# Designing a nanobody against an Rrf2 family regulator

The target is an Rrf2 family transcriptional regulator from Verrucomicrobiota.

Target sequence: MVKVSQKLEYACRAVVCLAKHYDGSTLVNLEDIAQQEDISASFLVQILNDLKRYGLVDSRRGKAGGYLLPRPPAKISLREVVQAIEPGLLTTPENCSGASGPAVNEIWRGLSKFVDERLGGLTLESMASETGEPMYFI

Starting nanobody, numbered sequentially: QVQLQESGGGLVQAGGSLRLSCAASGNTSSIFFTGWYRQAPGKEREFVAGILEGGTNYADSVKGRFTISRDNAKNTVYLQMNSLKPEDTAVYYCAAALRYKPDMYWGQGTQVTVSS

Predicted complex (target, then binder):
Amino acid sequence: MVKVSQKLEYACRAVVCLAKHYDGSTLVNLEDIAQQEDISASFLVQILNDLKRYGLVDSRRGKAGGYLLPRPPAKISLREVVQAIEPGLLTTPENCSGASGPAVNEIWRGLSKFVDERLGGLTLESMASETGEPMYFI
Amino acid sequence: QVQLQESGGGLVQAGGSLRLSCAASGNTSSIFFTGWYRQAPGKEREFVAGILEGGTNYADSVKGRFTISRDNAKNTVYLQMNSLKPEDTAVYYCAAALRYKPDMYWGQGTQVTVSS
């Protein structure tokens, strides 16, 4: 089972918060994000810096500073967020020794690819929707 | 492993243009992200522009003046820099991240100097 770290879970909350405020120009300051999403300010800075490293958030200098998404939420996938925060989430074992190792590795690689494709289909817009229909697979 | 080679830096007058190139070799099919960064003297390295699967991203200071693009056949990413200003003077670095890998691979940098 894929385990979502606290860092990744907080990062998802932070970018969804930015997506809910997105208008192309309005900044959201650090304190507001931290309060709305119940994340310590110091941990949030670390998360936003990792996202900023990939250009997945933009920030502007000023009195309080602030953050915004660099593209519309509909154009930013959860896959991009995962790559920035926890790229190892979908890593399969590198060691595939033994007579059965290659076949076993191929199974895990296939499952990882399936999860990766699903992550690419989830946008920040769809995650930020408060009126969206629940997703059911039953 | 990915190796990156920047080119296209130089001296240019304010208002001029330069085009930087970042040629990638090695495991290029796994590249998830390619970006440009710059470091001016006495300052920290800062993000300039990047390409992800969902599109391009730009730092606010370069929007409308710089354009990042990719030629997949040549495994090369370009940074077209127009309307250059003296404050754009920096060493420009290309960087790439591979899918599922935490490491970012860096080029050696190319100097861009904008004179007034």

Every structure and binding effect described here is predicted by computation, not measured.

## CDR1 and CDR2 near the target's Glu80

What does F32Y do in CDR1?

Result: It is predicted to impair binding, so the starting nanobody remains the template. The binder's Phe32 rests against the target's helical Arg79, Glu80 and Gln83. Tyrosine adds only a hydroxyl, yet the mutant has no reliable pose, which leaves the cause unclear.

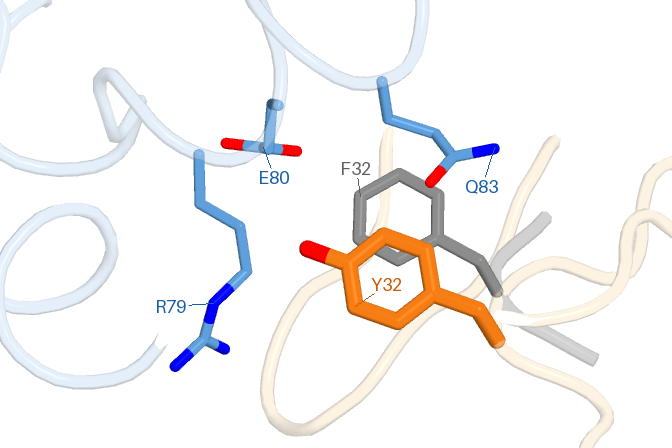
F32Y beside the target's Arg79, Glu80 and Gln83, with the old side chain gray, the new one orange and target residues blue. The close-ups each come from a single predicted structure, whose polar contacts are dashed; the text goes by what most predictions agree on, which may be fewer bonds.

How does L52F in CDR2 fare?

Result: A large improvement in binding is predicted, and this mutant becomes the template. The binder's Leu52 touches the target's Leu56 and Glu80; phenylalanine also reaches Tyr54 and Gln83, probably filling the space more completely. The binder's Asn57 gains a hydrogen bond to the target's Tyr54 backbone, while its Glu53 loses one to the target's Ser77 but escapes the like charge of Glu80.

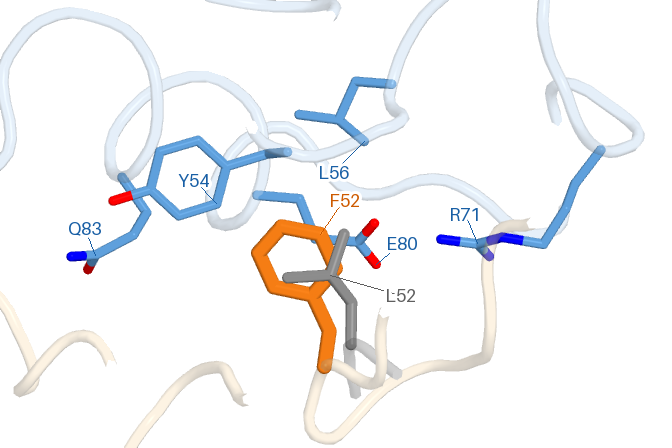
L52F among the target's Tyr54, Leu56, Arg71, Glu80 and Gln83.

What follows from F52Y at the same position?

Result: This substitution is predicted to destabilize the complex greatly, and Phe52 stays. No dependable pose replaces the phenyl ring's fit against the target's Tyr54, Leu56, Glu80 and Gln83. The hydroxyl may lack room, or may be buried without a hydrogen-bonding partner.

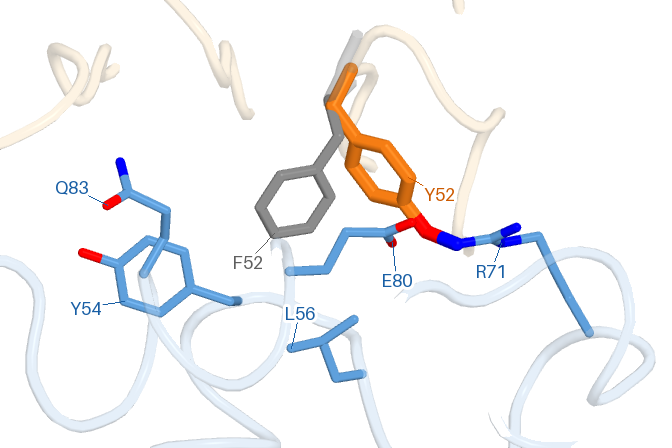
F52Y with the target's Tyr54, Leu56, Arg71, Glu80 and Gln83.

What happens with E53D and G55T in CDR2 plus R99E in CDR3?

Result: Affinity is expected to fall sharply, and the template is unchanged. Shortening the binder's Glu53 removes its salt bridge to the target's Arg79, while the new Thr55 only grazes the target. The binder's Arg99 pairs with the target's Asp116 but lies near Arg79; glutamate reverses that attraction and repulsion. The binder's Ala97 also leaves the target's Tyr54. No single substitution can be blamed.

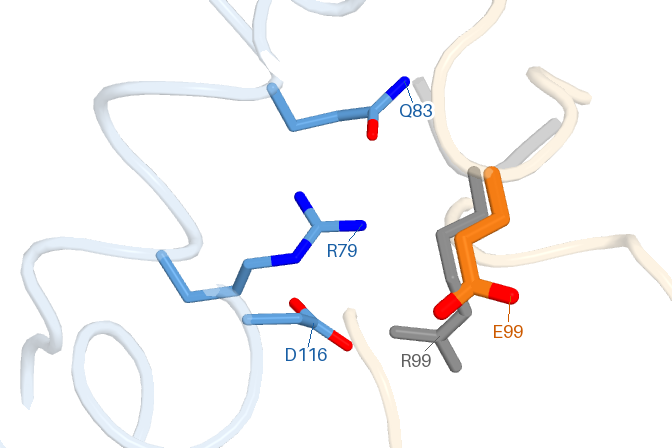
R99E near the target's Arg79, Gln83 and Asp116.

## CDR3 and its neighbors along the target's helices

What is the effect of Y58V in CDR2 with M104F in CDR3?

Result: The pair is predicted to stabilize the complex, and both substitutions enter the template. The binder's position 58 only brushes the target's Asp58, before and after. Phe104 lies against the target's Arg53 and Tyr54, as methionine does. A flat, rigid ring could suit those side chains better, but this mutant does not separate the two substitutions.

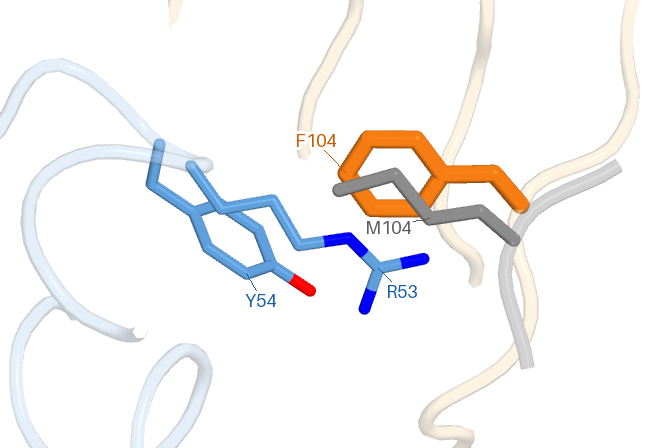
M104F beside the target's Arg53 and Tyr54.

How do F32T in CDR1 and R99Y and K101S in CDR3 act together?

Result: They are predicted to impair binding severely and are not kept. The binder's Thr32 still touches the target's Arg79 and hydrogen-bonds to Gln83, and its Tyr99 settles against the target's Ser112, Lys113 and Asp116. However, Ser101 lacks the lysine's salt bridge to the target's Glu94, and the backbones of binder residues 98 and 101 both release the target's Gln83. Losing these loop anchors may outweigh the new contacts.

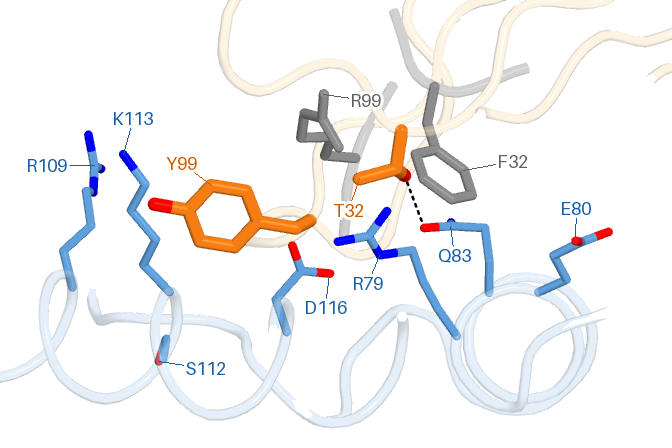
R99Y and F32T with the target's Arg79, Glu80, Gln83, Arg109, Ser112, Lys113 and Asp116.

What does R99K do alone?

Result: Affinity is expected to stay about the same, so the template keeps Arg99. Lysine forms a salt bridge to the target's Asp116 that arginine lacks in this template, but it remains near the target's positive Arg79. The two cationic residues appear roughly interchangeable here.

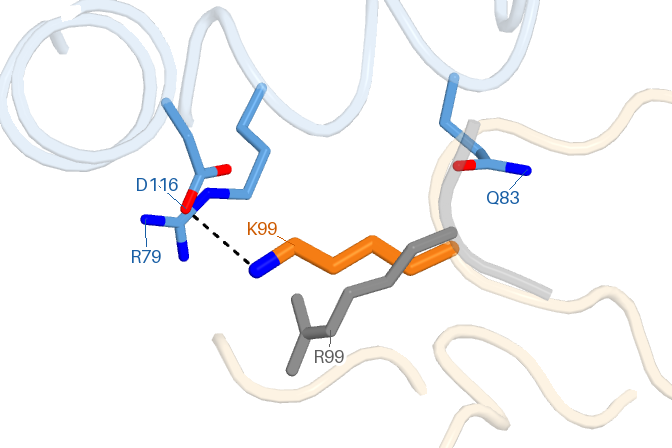
R99K near the target's Arg79, Gln83 and Asp116.

How does the complex respond to F104I?

Result: Strong destabilization is predicted, and Phe104 is retained. Where the ring covers the target's Arg53 and Tyr54, isoleucine only skims Tyr54. The binder's Pro102 also loses the target's Pro87. Hydrophobicity alone seems insufficient: a short, branched side chain probably lacks the reach of methionine or phenylalanine.

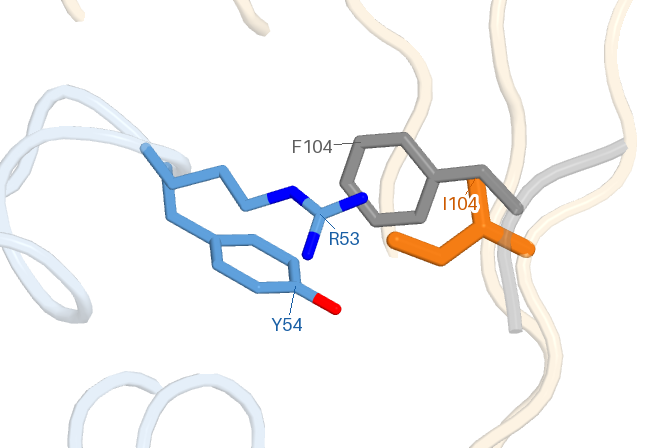
F104I beside the target's Arg53 and Tyr54.

What comes of T56V in CDR2 with L98F and Y100D in CDR3?

Result: This mutant is expected to reduce affinity greatly and is set aside. The binder's Val56 preserves the backbone hydrogen bond to the target's Arg71, but its residues 98 and 101 lose theirs to the target's Gln83. The binder's Tyr100 contacts the target's Leu90, Thr91 and Asp116; aspartate gives these up and sits near the target's negative Glu94, whose salt bridge to the binder's Lys101 disappears. Repulsion and a displaced loop could both contribute.

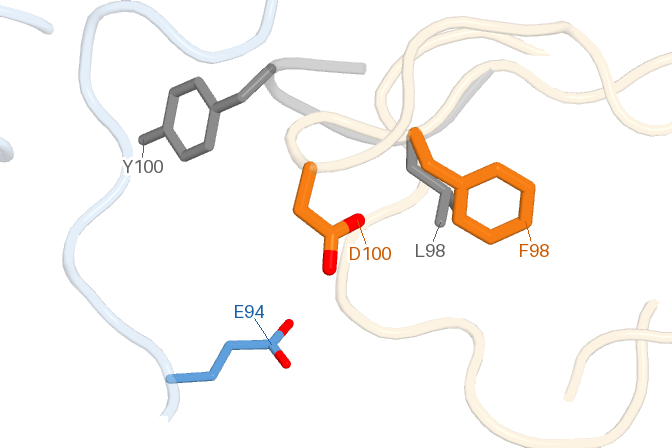
Y100D and L98F with the target's Glu94, the old binder superimposed on the new pose.

What about F32Y in CDR1 with R99K and Y100G in CDR3?

Result: Together they are predicted to improve binding, and all three join the template. The binder's Tyr32 keeps the ring contacts with the target's Arg79 and Gln83 and adds a hydrogen bond to Arg79. Its Lys99 touches the target's Leu90 and pairs with Asp116. Gly100 trades side-chain contacts for backbone hydrogen bonds to the target's Gln83 and Thr91, although the binder's Lys101 loses its salt bridge.

Glycine may let the loop settle closer, but its contribution is not isolated. F32Y alone is unfavorable in the starting nanobody, so its effect seems to depend on context.

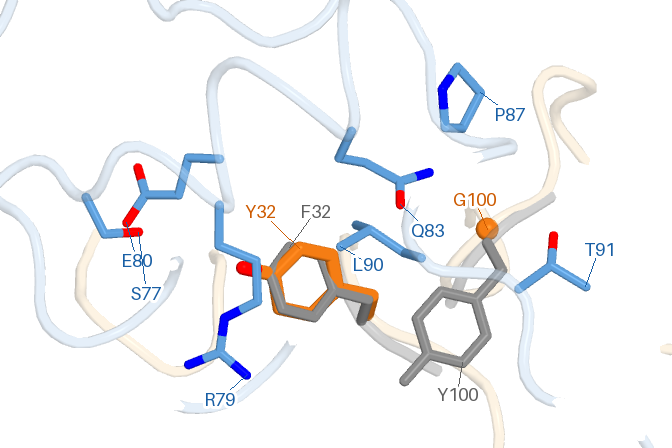
Y100G and F32Y with the target's Ser77, Arg79, Glu80, Gln83, Pro87, Leu90 and Thr91.

## CDR2 against the target's loops

What do Y32R in CDR1, N57V in CDR2 and G100K in CDR3 bring?

Result: They are predicted to destabilize the complex heavily, and the template stands. No reliable pose emerges, so explanations are tentative. Arginine replaces a ring beside the target's positive Arg79, and lysine adds bulk where the binder's backbone meets the target. Valine cannot reproduce the hydrogen bonds from the binder's Asn57 to the target's Arg71 and the backbone of its Tyr54 and Gly55.

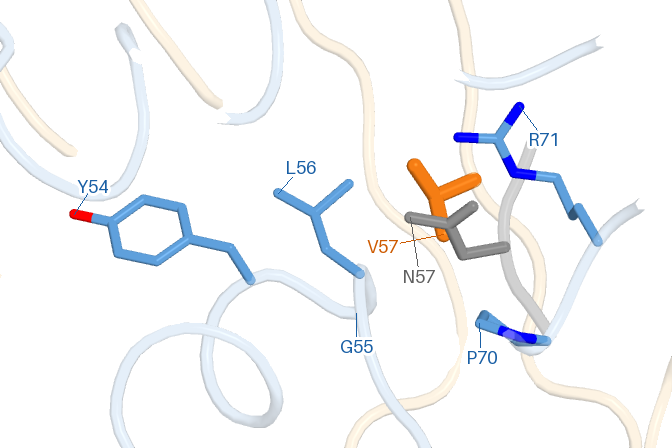
N57V among the target's Tyr54, Gly55, Leu56, Pro70 and Arg71.

How do N57D and V58Y in CDR2 combine with F104E in CDR3?

Result: A steep drop in affinity is expected, with no credible pose, and none is adopted. Aspartate resembles the binder's Asn57 in shape but cannot donate hydrogen bonds to the target's backbone. Glutamate replaces the ring lying on the target's Arg53 and Tyr54, and V58Y restores the original residue at a marginal contact. Their separate effects are unknown.

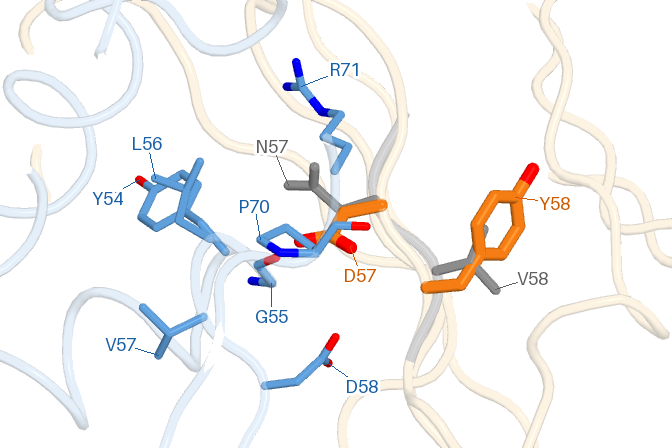
N57D and V58Y, overlaid on the earlier pose, with the target's Tyr54, Gly55, Leu56, Val57, Asp58, Pro70 and Arg71.

What does N57L do by itself?

Result: It is predicted to impair binding drastically, so Asn57 remains. Leucine is similar in size but has no amide to bond with the target's Arg71 or the backbone of its Tyr54 and Gly55. The mutant finds no trustworthy pose, suggesting that this position depends on polar bonds as well as on filling space.

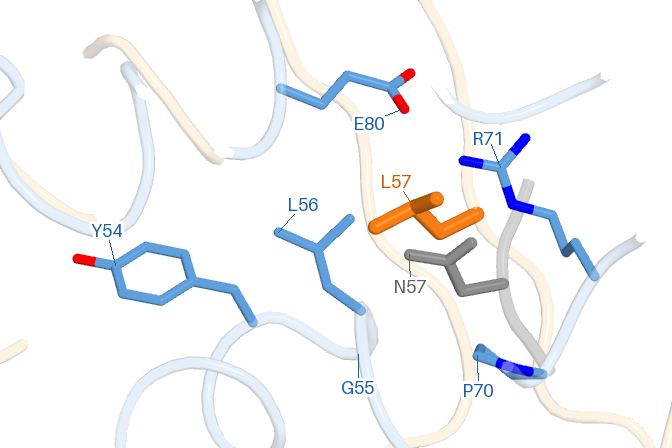
N57L with the target's Tyr54, Gly55, Leu56, Pro70, Arg71 and Glu80.

What is the outcome of F52N in CDR2 with L98M and K99R in CDR3?

Result: The complex is predicted to be far less stable, and the template is unaltered. Asparagine removes the ring that meets the target's Tyr54, Leu56 and Glu80. That is the likeliest cause, since the binder's Leu98 bonds to the target's Gln83 through its backbone, and arginine and lysine perform alike at binder position 99 in an earlier template. Without a dependable pose, this remains an inference.

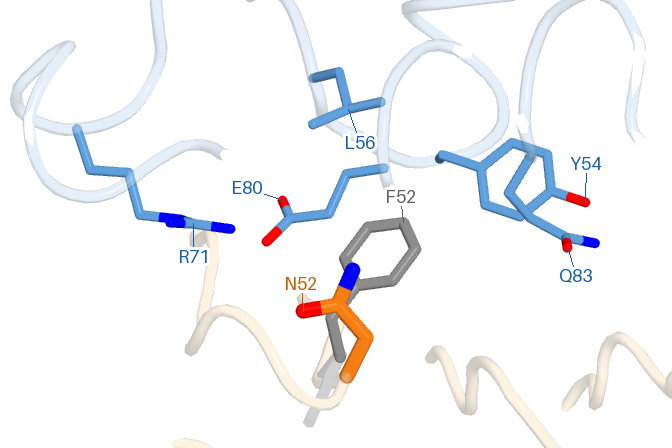
F52N, overlaid on the earlier pose, with the target's Tyr54, Leu56, Arg71, Glu80 and Gln83.

How does N57Y in CDR2 fare alongside P102V in CDR3?

Result: The pair is expected to reduce affinity substantially and is discarded. The mutant's placement is uncertain. Tyrosine may be too bulky for the amide's site by the target's Gly55, Pro70 and Arg71. Valine replaces the binder's Pro102, which touches the target's Pro87 and may stiffen CDR3.

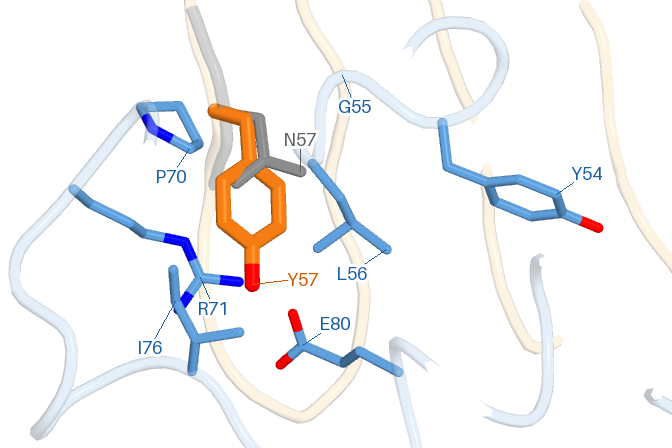
N57Y, overlaid on the earlier pose, with the target's Tyr54, Gly55, Leu56, Pro70, Arg71, Ile76 and Glu80.

## Around the target's Arg53 and Tyr54

What happens with G55P in CDR2 and F104W in CDR3?

Result: Little change in binding is predicted, and the template is kept. The binder's position 55 stays peripheral, with proline only grazing the target's Arg71 and Glu80. Tryptophan covers the target's Arg53 and Tyr54 as phenylalanine does, so a larger ring seems tolerated, at least in this pairing.

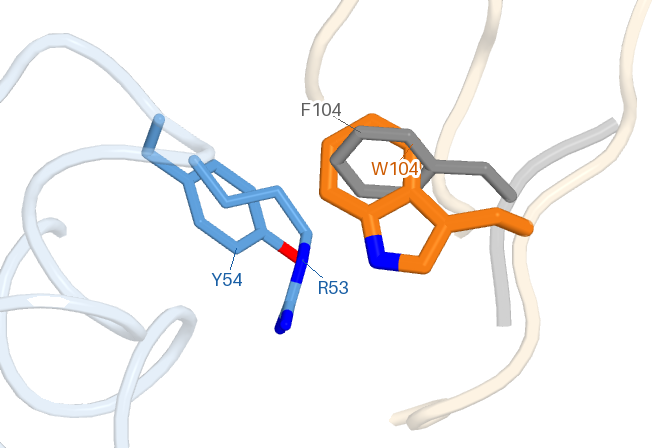
F104W beside the target's Arg53 and Tyr54.

And what does F104Y do?

Result: It is predicted to destabilize the complex severely, leaving Phe104 in place. Tyrosine offers the target's Arg53 and Tyr54 much the same ring, yet yields no reliable pose. Size alone is an unlikely reason, given tryptophan. The hydroxyl may be poorly placed, but the contacts do not settle this.

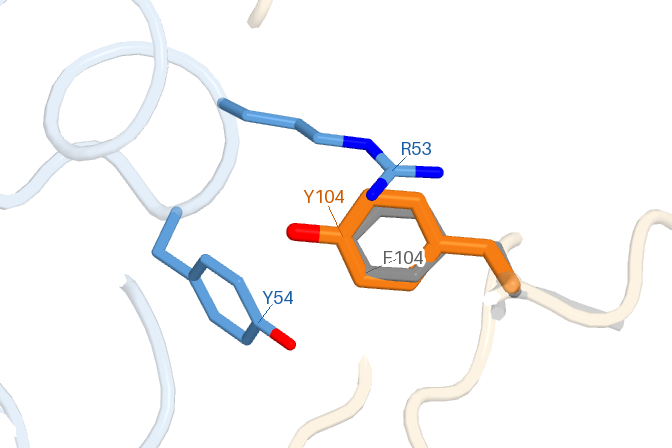
F104Y, overlaid on the earlier pose, beside the target's Arg53 and Tyr54.

What is the effect of Y32S in CDR1 with A97Y in CDR3?

Result: Binding is predicted to be badly impaired, with no convincing pose, and neither substitution is kept. Serine removes the ring lying against the target's Arg79 and Gln83. Tyrosine adds bulk where the binder's small Ala97 meets the target's Tyr54. A gap, crowding or both could be responsible.

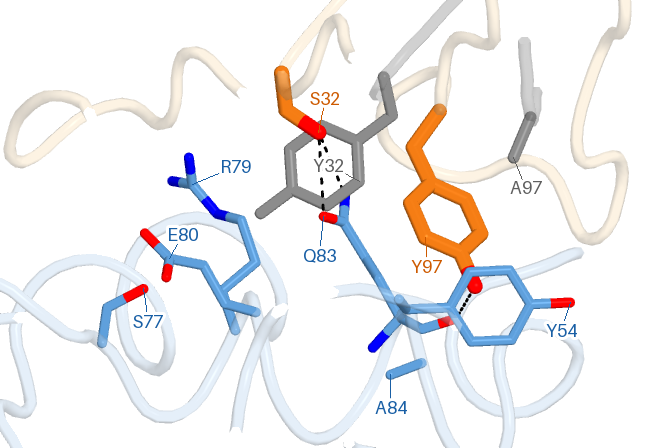
Y32S and A97Y with the target's Tyr54, Ser77, Arg79, Glu80, Gln83 and Ala84.

## What the target wants from a binder

The best design carries F32Y, L52F, Y58V, R99K, Y100G and M104F. It is predicted to bind far better than the starting nanobody, with a confidently modelled interface.

Its sequence: QVQLQESGGGLVQAGGSLRLSCAASGNTSSIYFTGWYRQAPGKEREFVAGIFEGGTNVADSVKGRFTISRDNAKNTVYLQMNSLKPEDTAVYYCAAALKGKPDFYWGQGTQVTVSS

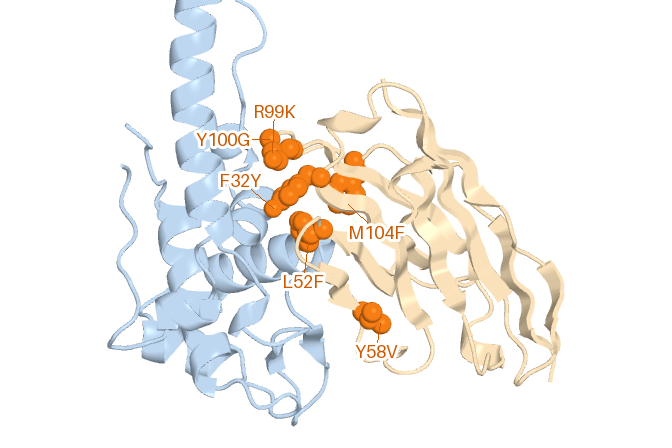
The whole final complex, with the target pale blue, the binder pale orange and side chains that differ from the start as orange spheres.

The predictions favor a largely nonpolar cluster around the target's Tyr54, formed by the binder's Phe33, Phe47, Phe52, Ala97 and Phe104. Phenylalanine at 52 is the clearest single gain. Position 104 suits phenylalanine and apparently tryptophan. Beside this cluster, the binder's Asn57 supplies an amide that bonds to the target's backbone and Arg71.

Along the target's helices, the predictions favor an aromatic residue at binder position 32, against Arg79 and Gln83, and a CDR3 backbone able to bond with the target's Gln83 and Thr91. The best arrangement combines Tyr32 and Gly100 with Lys99, which pairs with the target's Asp116.

They disfavor tyrosine at binder positions 52 and 104, isoleucine at 104 and leucine at 57. Other replacements of Asn57, acidic residues at 99 or 100, small residues at 32 and bulk at 97 also look unfavorable, though that evidence comes only from combined substitutions.